# Tuning an antibody against a YCII-related protein

The target is a YCII-related domain-containing protein from Microbacterium.

Target sequence: MTGEVEENAGMMQFDDLVFVRLIRVADRPTLDAAEGTRVQDAHLAYIHELWRRGVLIAAGPVDDGGEVVGISVMTCPMEEARVLVAADPGVQAGRFTPELTAWQVPAGMLVGGPGVPPRSVAEVLGNS

Starting antibody Fv, numbered sequentially along each chain: VH: QVQLQESGGGLVNLGGSMTLSCVASGFRSNYNLYSWVRQTPEKTLELVAAILPAYDLRYYPDTLKGRVTISRDNAKKTLYLQMSSLNFEDTALYYCARRNNRKGAFEYWGQGTTVTVSS VL: DIELTQSPPSLPVSLGDQVSISCRSSQSYNPNNEIAILHWYLQKPGQSPKLVIYKVSNRLSGVPDRFSGSGSGTDFTLKISRVAAEDLGLYFCSQTVLLRRTFGSGTKLEIK

Computed backbone of the complex, before any changes:
């Protein structure tokens, strides 16, 4: 239990992250405000729960006119991330599809901050 | 530095259509709630449409549904309002407005653009 | 769904008066766990509306302390303790629920 577990002494360490892109489903129908809010609330609550469990350190919307509508950074292994992201209520409702990329970052370079992700559209809009 | 500038108003025929634009500049982030609010000749304020672009959510009053569309071109930082089947009750001063995150209120308003519907 | 009733519709005053403007909401409770939030705006002639009070009682930066907002449930009040010339104009309350905004009918504060 010695030489092989030396961690390649002198080698830089990397953190293994999962970079998640949520891709807009082409030609998806527009939901009415109430239905759209319910789906978005479920998605936000799910993202908050992943963050609370410690497997997600960043998440946010993308609105640049392109296909990507959200990005997340997860800290769990890829196989687990695949399962967790597939269970996203937004994915299950056909609003977006996930694309996952293995992403290595120098150890400690990217860590979760003190920010708390919202649980609902009402929380984002400050309706407390 | 923060500015909202409406354009596209004018005289339109009964039953016609209009498209209004609002350039929203100087904001630190473009992720927020945007809306069109109109003021009638009687000075009544009413919401015409709202959009939360980040979540692809839109709201229209029931009386306007089906003939109003709000949209945002993020690259141009421009908010749009399209309204069709115009009637005399649509004559108004049209403002664009943007919410303040912490206050939850529409703190930022443009100067408005006037739409006059005539026969 | 929400109606806001403002009173009075016109409020003639002398400078230095203390005045109150009332705003009554048709609904204080949102069954979808949405919290209705009430704001006050002042619109001077030829200008766009300007926020004065947000979330019932909070003055916007730069608004004098002679302005105060209060209320709960369905009944809300804007009070101006010593009306100044720059306070004259059209006052609106507004209630927000998610993306929806409702405006009161307006109260014109003017010199008698």
């Amino acid at each position: 239990m010695t030489g092989e577990v030396e961690e390649n002494a002198g080698m830089m360490q990397f953190d293994d992250l999962v970079f998640v892109r949520l891709i807009r489903v082409a030609d998806r129908p527009t939901l009415d405000a109430a239905e759209g809010t319910r789906v978005q609330d479920a998605h936000l609550a799910y993202i908050h729960e992943l963050w609370r469990r410690g497997v997600l350190i960043a998440a946010g919307p993308v609105d640049d006119g392109g296909e990507v509508v959200g990005i997340s950074v997860m800290t769990c292994p890829m196989e687990e991330a695949r399962v967790l992201v597939a269970a996203d209520p937004g994915v299950q409702a056909g609003r977006f599809t996930p694309e996952l990329t293995a992403w290595q970052v120098p150890a400690g370079m990217l860590v979760g901050g003190p920010g708390v992700p919202p649980r609902s559209v009402a929380e984002v809009l400050g309706n407390s | 530095q923060v500015q909202l500038q409406e354009s596209g108003g004018g005289l339109v025929n009964l039953g016609g259509s209009m498209t209004l634009s609002c350039v929203a500049s100087g904001f630190r982030s473009n992720y927020n709630l945007y809306s069109w609010v109109r003021q009638t000749p009687e000075k009544t304020l009413e919401l015409v449409a709202a959009i939360l672009p980040a979540y692809d959510l839109r709201y229209y009053p029931d009386t306007l549904k089906g003939r109003v569309t709000i949209s945002r071109d993020n690259a141009k930082k421009t908010l749009y309002l399209q309204m069709s089947s115009l009637n005399f009750e649509d004559t108004a001063l049209y403002y664009c407005a943007r919410r303040n995150n912490r206050k939850g209120a529409f703190e930022y308003w443009g100067q408005g653009t006037t739409v006059t519907v005539s026969s | 769904d929400i109606e806001l009733t403002q009173s009075p519709p016109s409020l003639p005053v002398s400078l230095g008066d203390q005045v109150s403007i009332s705003c009554r909401s048709s609904q204080s409770y949102n069954p979808n766990n949405e919290i209705a939030i009430l704001h006050w705006y002042l619109q001077k002639p030829g200008q766009s509306p300007k926020l004065v009070i947000y979330k019932v009682s909070n003055r916007l930066s730069g608004v004098p302390d002679r302005f105060s907002g209060s209320g709960s449930g369905t009944d809300f009040t804007l009070k101006i303790s010593r009306v100044a010339a720059e306070d004259l104009g059209l006052y609106f309350c507004s209630q927000t629920v998610l993306l929806r905004r409702t405006f009161g009918s307006g109260t014109k504060l003017e010199i008698k």

All structures and binding effects here are predicted by computation, not measured.

## Round 1

Heavy Y31 grazes target P61 and D63, while heavy Y55 rests against target Q40, L44, P61 and V124. What follows from heavy Y31->E with heavy Y55->F?

Prediction: Computed binding goes down. Heavy F55 keeps the same neighbors, but heavy E31 makes no lasting contact. An acid near target D63 may be unwelcome, or the missing hydroxyl at heavy 55 may matter.

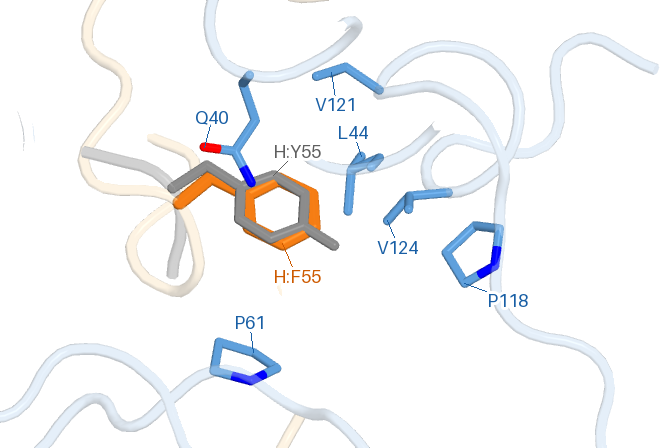
Heavy Y55->F, old side chain gray and new orange, with target Q40, L44, P61 and V124 in blue. Each close-up shows one of several predicted models, with close polar atoms joined by dashes; the text goes by what most predictions agree on, which may be fewer bonds.

## Round 2

What happens when heavy Y55->D alone replaces the ring beside target Q40, L44, P61 and V124?

Prediction: Computed binding goes down sharply, and no reliable pose emerges. A short, charged side chain probably suits this largely nonpolar patch poorly.

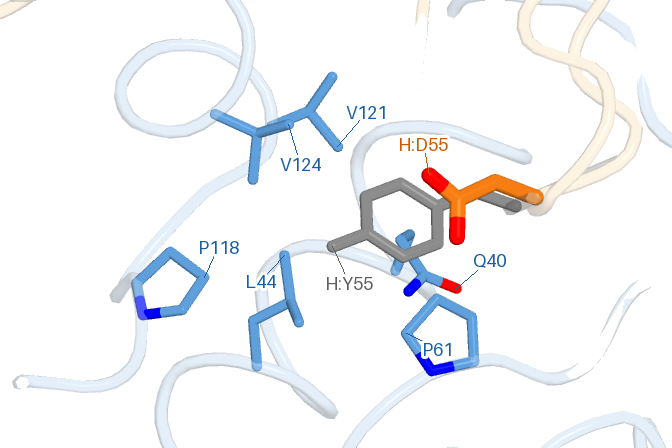
Heavy Y55->D, overlaid on the earlier pose, with target Q40, L44, P61 and V124.

## Round 3

Heavy Y55->H changes that same ring, and light I35->V shortens a residue lying against target N127 and S128. How does the pair fare?

Prediction: Computed binding goes far down, leaving the antibody's placement uncertain. Histidine may be too small and polar for the patch, though the valine could contribute.

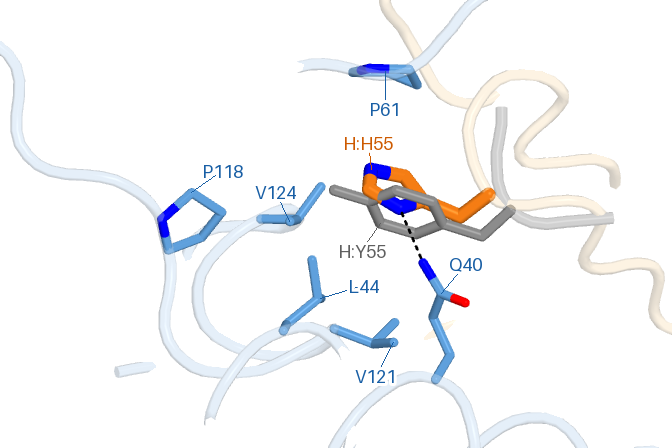
Heavy Y55->H with target Q40, L44, P61 and V124.

## Round 4

Heavy D56 forms salt bridges with target R24 and R28; light R100 has no stable target partner. What do heavy D56->E and light R100->P do?

Prediction: They send computed binding steeply down, with no dependable complex. Glutamate keeps the charge, so proline distorting CDR-L3 is plausible, but neither swap is isolated.

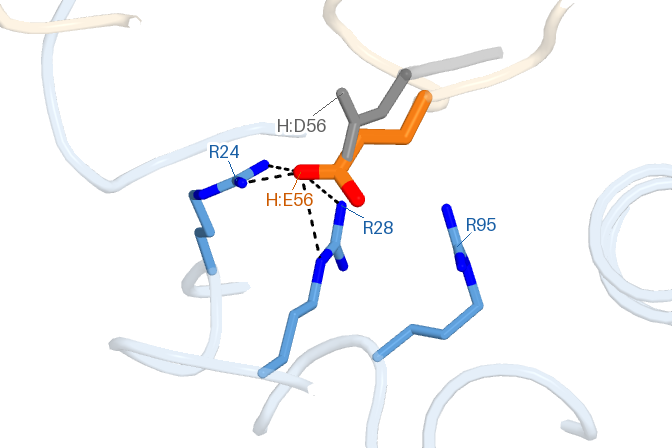
Heavy D56->E with target R24, R28 and R95.

## Round 5

Heavy L57 sits against target G36, T37 and V121, while light T96 makes no consistent contact. What comes of heavy L57->Y plus light T96->V?

Prediction: Computed binding goes down a long way, and the pose is unresolved. Tyrosine may be too bulky against these helical residues, although the light swap may share the blame.

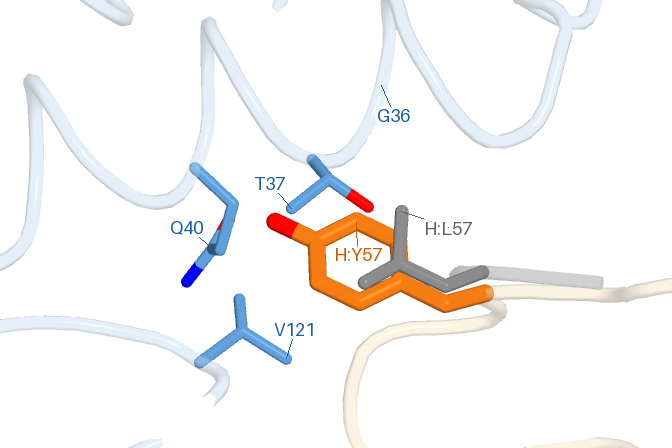
Heavy L57->Y, overlaid on the earlier pose, with target G36, T37, Q40 and V121.

## Round 6

Heavy L52 touches target L125, and light L98 touches target V121 and A122. What is the effect of heavy L52->S with light L98->K?

Prediction: Computed binding goes down heavily, without a trustworthy pose. Both swaps bring polar groups to a hydrophobic helical surface, which probably prefers the leucines.

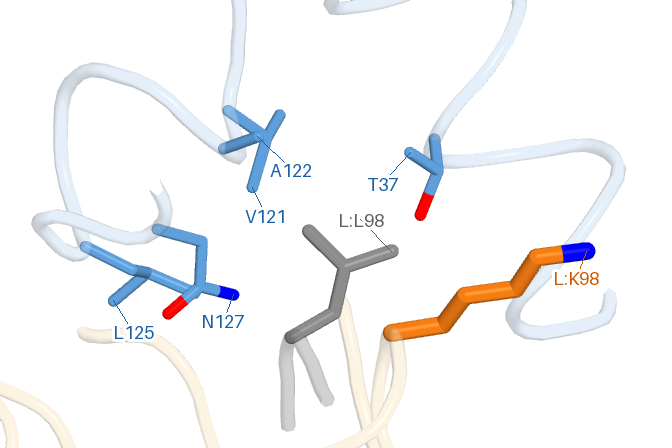
Light L98->K, overlaid on the earlier pose, with target V121, A122 and L125.

## Round 7

Heavy R58 brushes target A33, and light I35 lies against target N127 and S128. Where do heavy R58->T and light I35->M lead?

Prediction: Computed binding holds about level, so the starting design remains the template. Heavy T58 still brushes target A33, and light M35 meets its neighbors more loosely. Both positions seem to allow some variation.

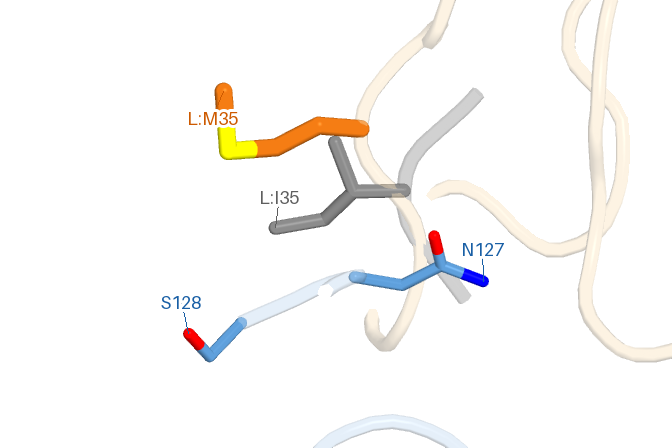
Light I35->M with target N127 and S128.

## Round 8

In CDR-H2, heavy P53 skims target D63 and heavy Y59 leans on target A33. What about heavy P53->F with heavy Y59->L?

Prediction: The pair takes computed binding down. Both positions keep their contacts, while heavy R72 gains a salt bridge to target D63 and heavy N74 stops packing there. These contacts do not clearly explain the decline.

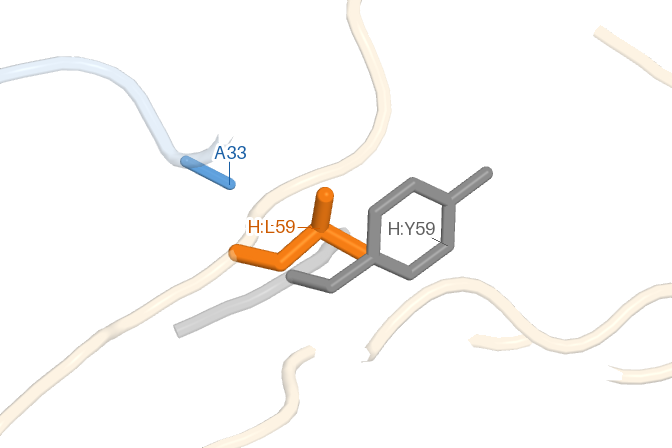
Heavy Y59->L with target A33.

## Round 9

Light E34, in CDR-L1, has no persistent contact with the target. What does light E34->Y change?

Prediction: Computed binding goes up sharply, and this becomes the template. Light Y34 settles against target A122, probably covering that nonpolar spot better than a carboxylate could. New hydrogen bonds join light I35 to target N127 and heavy N74 to target D63. Heavy D56 gains a salt bridge to target R95, while light L98 loses target V121.

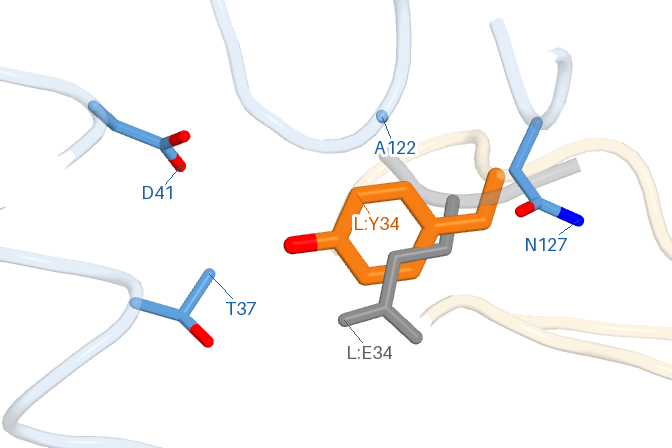
Light E34->Y with target T37, D41, A122 and N127.

## Round 10

Heavy D56 now pairs with target R28 and R95. How does heavy D56->E fare alone?

Prediction: Computed binding is essentially unchanged, and the template keeps aspartate. Heavy E56 pairs with target R24 and R28, so this arginine cluster apparently accepts either acid. That points toward the proline in round 4, although the template differed.

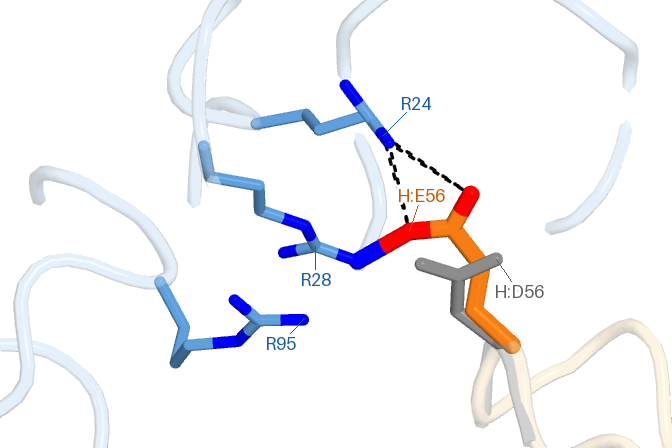
Heavy D56->E with target R24, R28 and R95.

## Round 11

Light Y34 covers target A122, and light T96 now has a backbone hydrogen bond with target N127. What results from light Y34->S and light T96->L?

Prediction: Computed binding goes far down. Neither replacement holds a target contact, and light I35 and L98 also lose hydrogen bonds to target N127. Given round 9, losing the ring probably matters, though light T96->L may add to the cost.

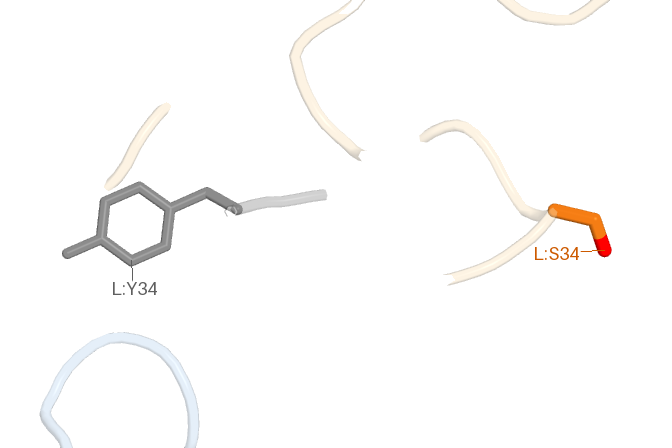
Light Y34->S, the old binder overlaid on the new pose, with no target residue near enough to draw.

## Round 12

In CDR-H1, heavy N30 grazes target P61 and D63, while heavy Y31 now rests on target P61 and V124. What do heavy N30->G and heavy Y31->L bring?

Prediction: Computed binding goes up, and both swaps enter the template. Heavy G30 makes a backbone hydrogen bond to target D63, which gains a salt bridge from heavy R72 but loses packing from heavy N74. Heavy L31 retains target P61. Glycine's flexibility may help the loop approach while leucine preserves nonpolar contact, but their contributions cannot be separated.

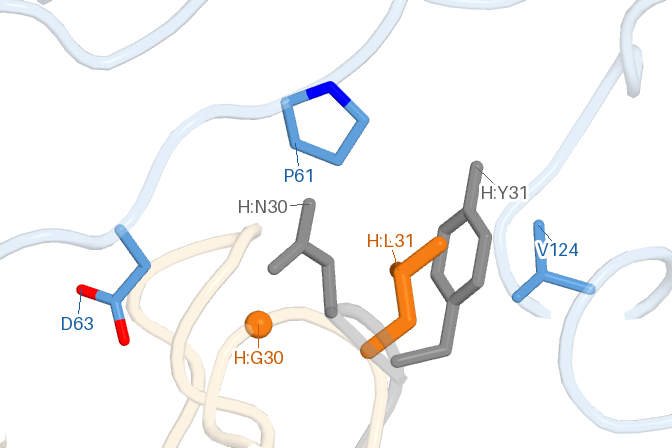
Heavy Y31->L and N30->G with target P61, D63 and V124.

## Round 13

Heavy L52 meets target L125, and heavy Y55 nestles among target Q40, L44, P61, V121 and V124. How do heavy L52->I and heavy Y55->W compare?

Prediction: Computed binding stays about the same, and neither swap is kept. Heavy I52 holds target L125, and heavy W55 retains its neighbors except target P61. The patch seems to tolerate another large aromatic ring.

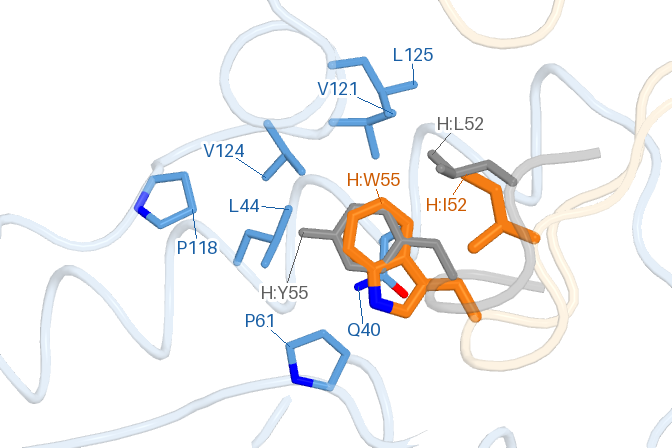
Heavy Y55->W and L52->I with target Q40, L44, V121, V124 and L125.

## Round 14

Heavy L52 and R99 both touch target L125, the arginine also hydrogen-bonding to its backbone from CDR-H3. What follows heavy L52->I with heavy R99->Q?

Prediction: There is little change in computed binding, so the template stands. Heavy I52 keeps its contact, and heavy Q99 keeps the hydrogen bond without the packing. Donating that bond may matter more than carrying a charge.

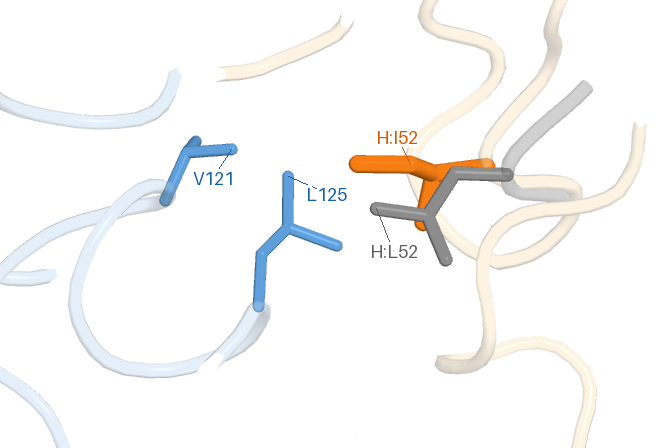
Heavy L52->I with target V121 and L125.

## Round 15

Heavy R99 engages target L125, while light L98 touches target A122, L125 and N127, with a backbone hydrogen bond to the last. What happens with heavy R99->Y and light L98->F?

Prediction: Computed binding goes down. Heavy Y99 keeps its contacts and adds a hydrogen bond to target N127, but light F98 retains only target A122. Heavy L52 loses target L125, and light I35 loses its hydrogen bonds to target N127. The added rings may crowd this region.

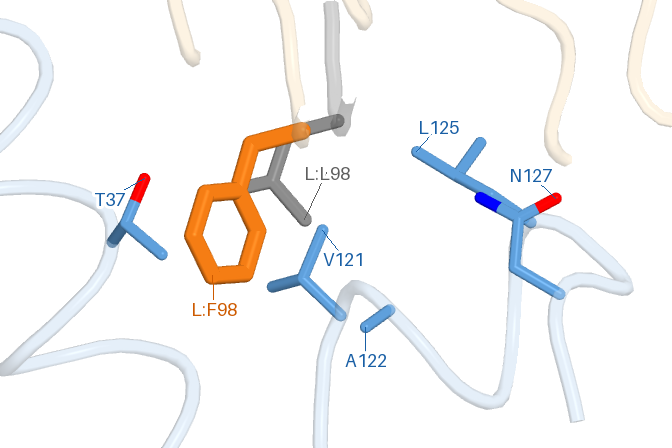
Light L98->F with target V121, A122, L125 and N127.

## Round 16

Heavy L52 lies against target L125, and heavy R58 only just reaches target A33. What do heavy L52->I and heavy R58->I do together?

Prediction: They move computed binding up and join the template. Heavy I52 keeps target L125, and heavy I58 skims target T30 and A33. Heavy S29 gains target D63 and D64, and heavy L31 shifts from target P61 to V124, while heavy A54 loses target P61 and heavy Y55 loses target L44. The benefit may be indirect, since contacts at the swapped positions explain little.

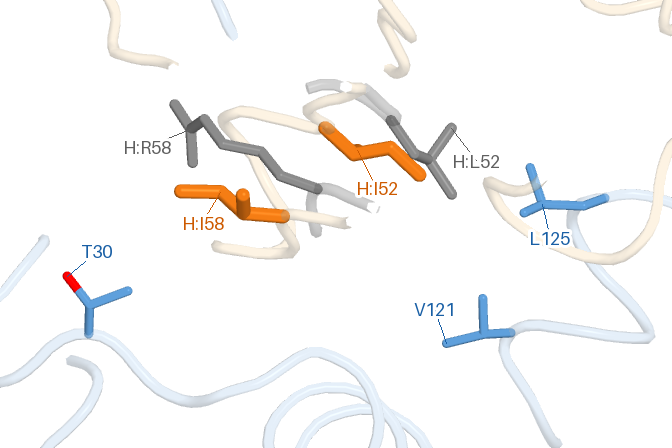
Heavy L52->I and R58->I with target T30, V121 and L125.

## The resulting design

The best design comes from round 16 and carries light E34->Y with heavy N30->G, Y31->L, L52->I and R58->I. Its computed binding is far above that of the start, and its interface is confidently modelled.

Final sequence: VH: QVQLQESGGGLVNLGGSMTLSCVASGFRSGLNLYSWVRQTPEKTLELVAAIIPAYDLIYYPDTLKGRVTISRDNAKKTLYLQMSSLNFEDTALYYCARRNNRKGAFEYWGQGTTVTVSS VL: DIELTQSPPSLPVSLGDQVSISCRSSQSYNPNNYIAILHWYLQKPGQSPKLVIYKVSNRLSGVPDRFSGSGSGTDFTLKISRVAAEDLGLYFCSQTVLLRRTFGSGTKLEIK

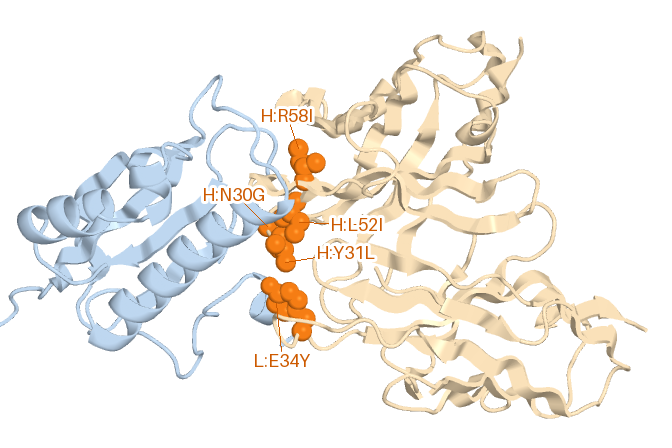
The whole final complex, target pale blue and binder pale orange, with side chains that differ from the start as orange spheres.

## What this target wants

The predictions favor hydrophobic cover for the target's helical V121, A122, V124 and L125: tyrosine at light 34, the clearest single gain, a large aromatic at heavy 55, leucine or isoleucine at heavy 52, and leucine at heavy 31, heavy 57 and light 98.

Around that core, they favor an acid at heavy 56 facing the target's arginines and a hydrogen-bond donor at heavy 99. They also favor heavy S29, N32 and R72 as polar partners for target D63, and backbone hydrogen bonds linking light 35, 96 and 98 to target N127.

The predictions argue most directly against aspartate at heavy 55. On evidence from paired swaps only, they also discourage polar replacements in the hydrophobic core, rings at heavy 53, heavy 57 or light 98, and proline at light 100.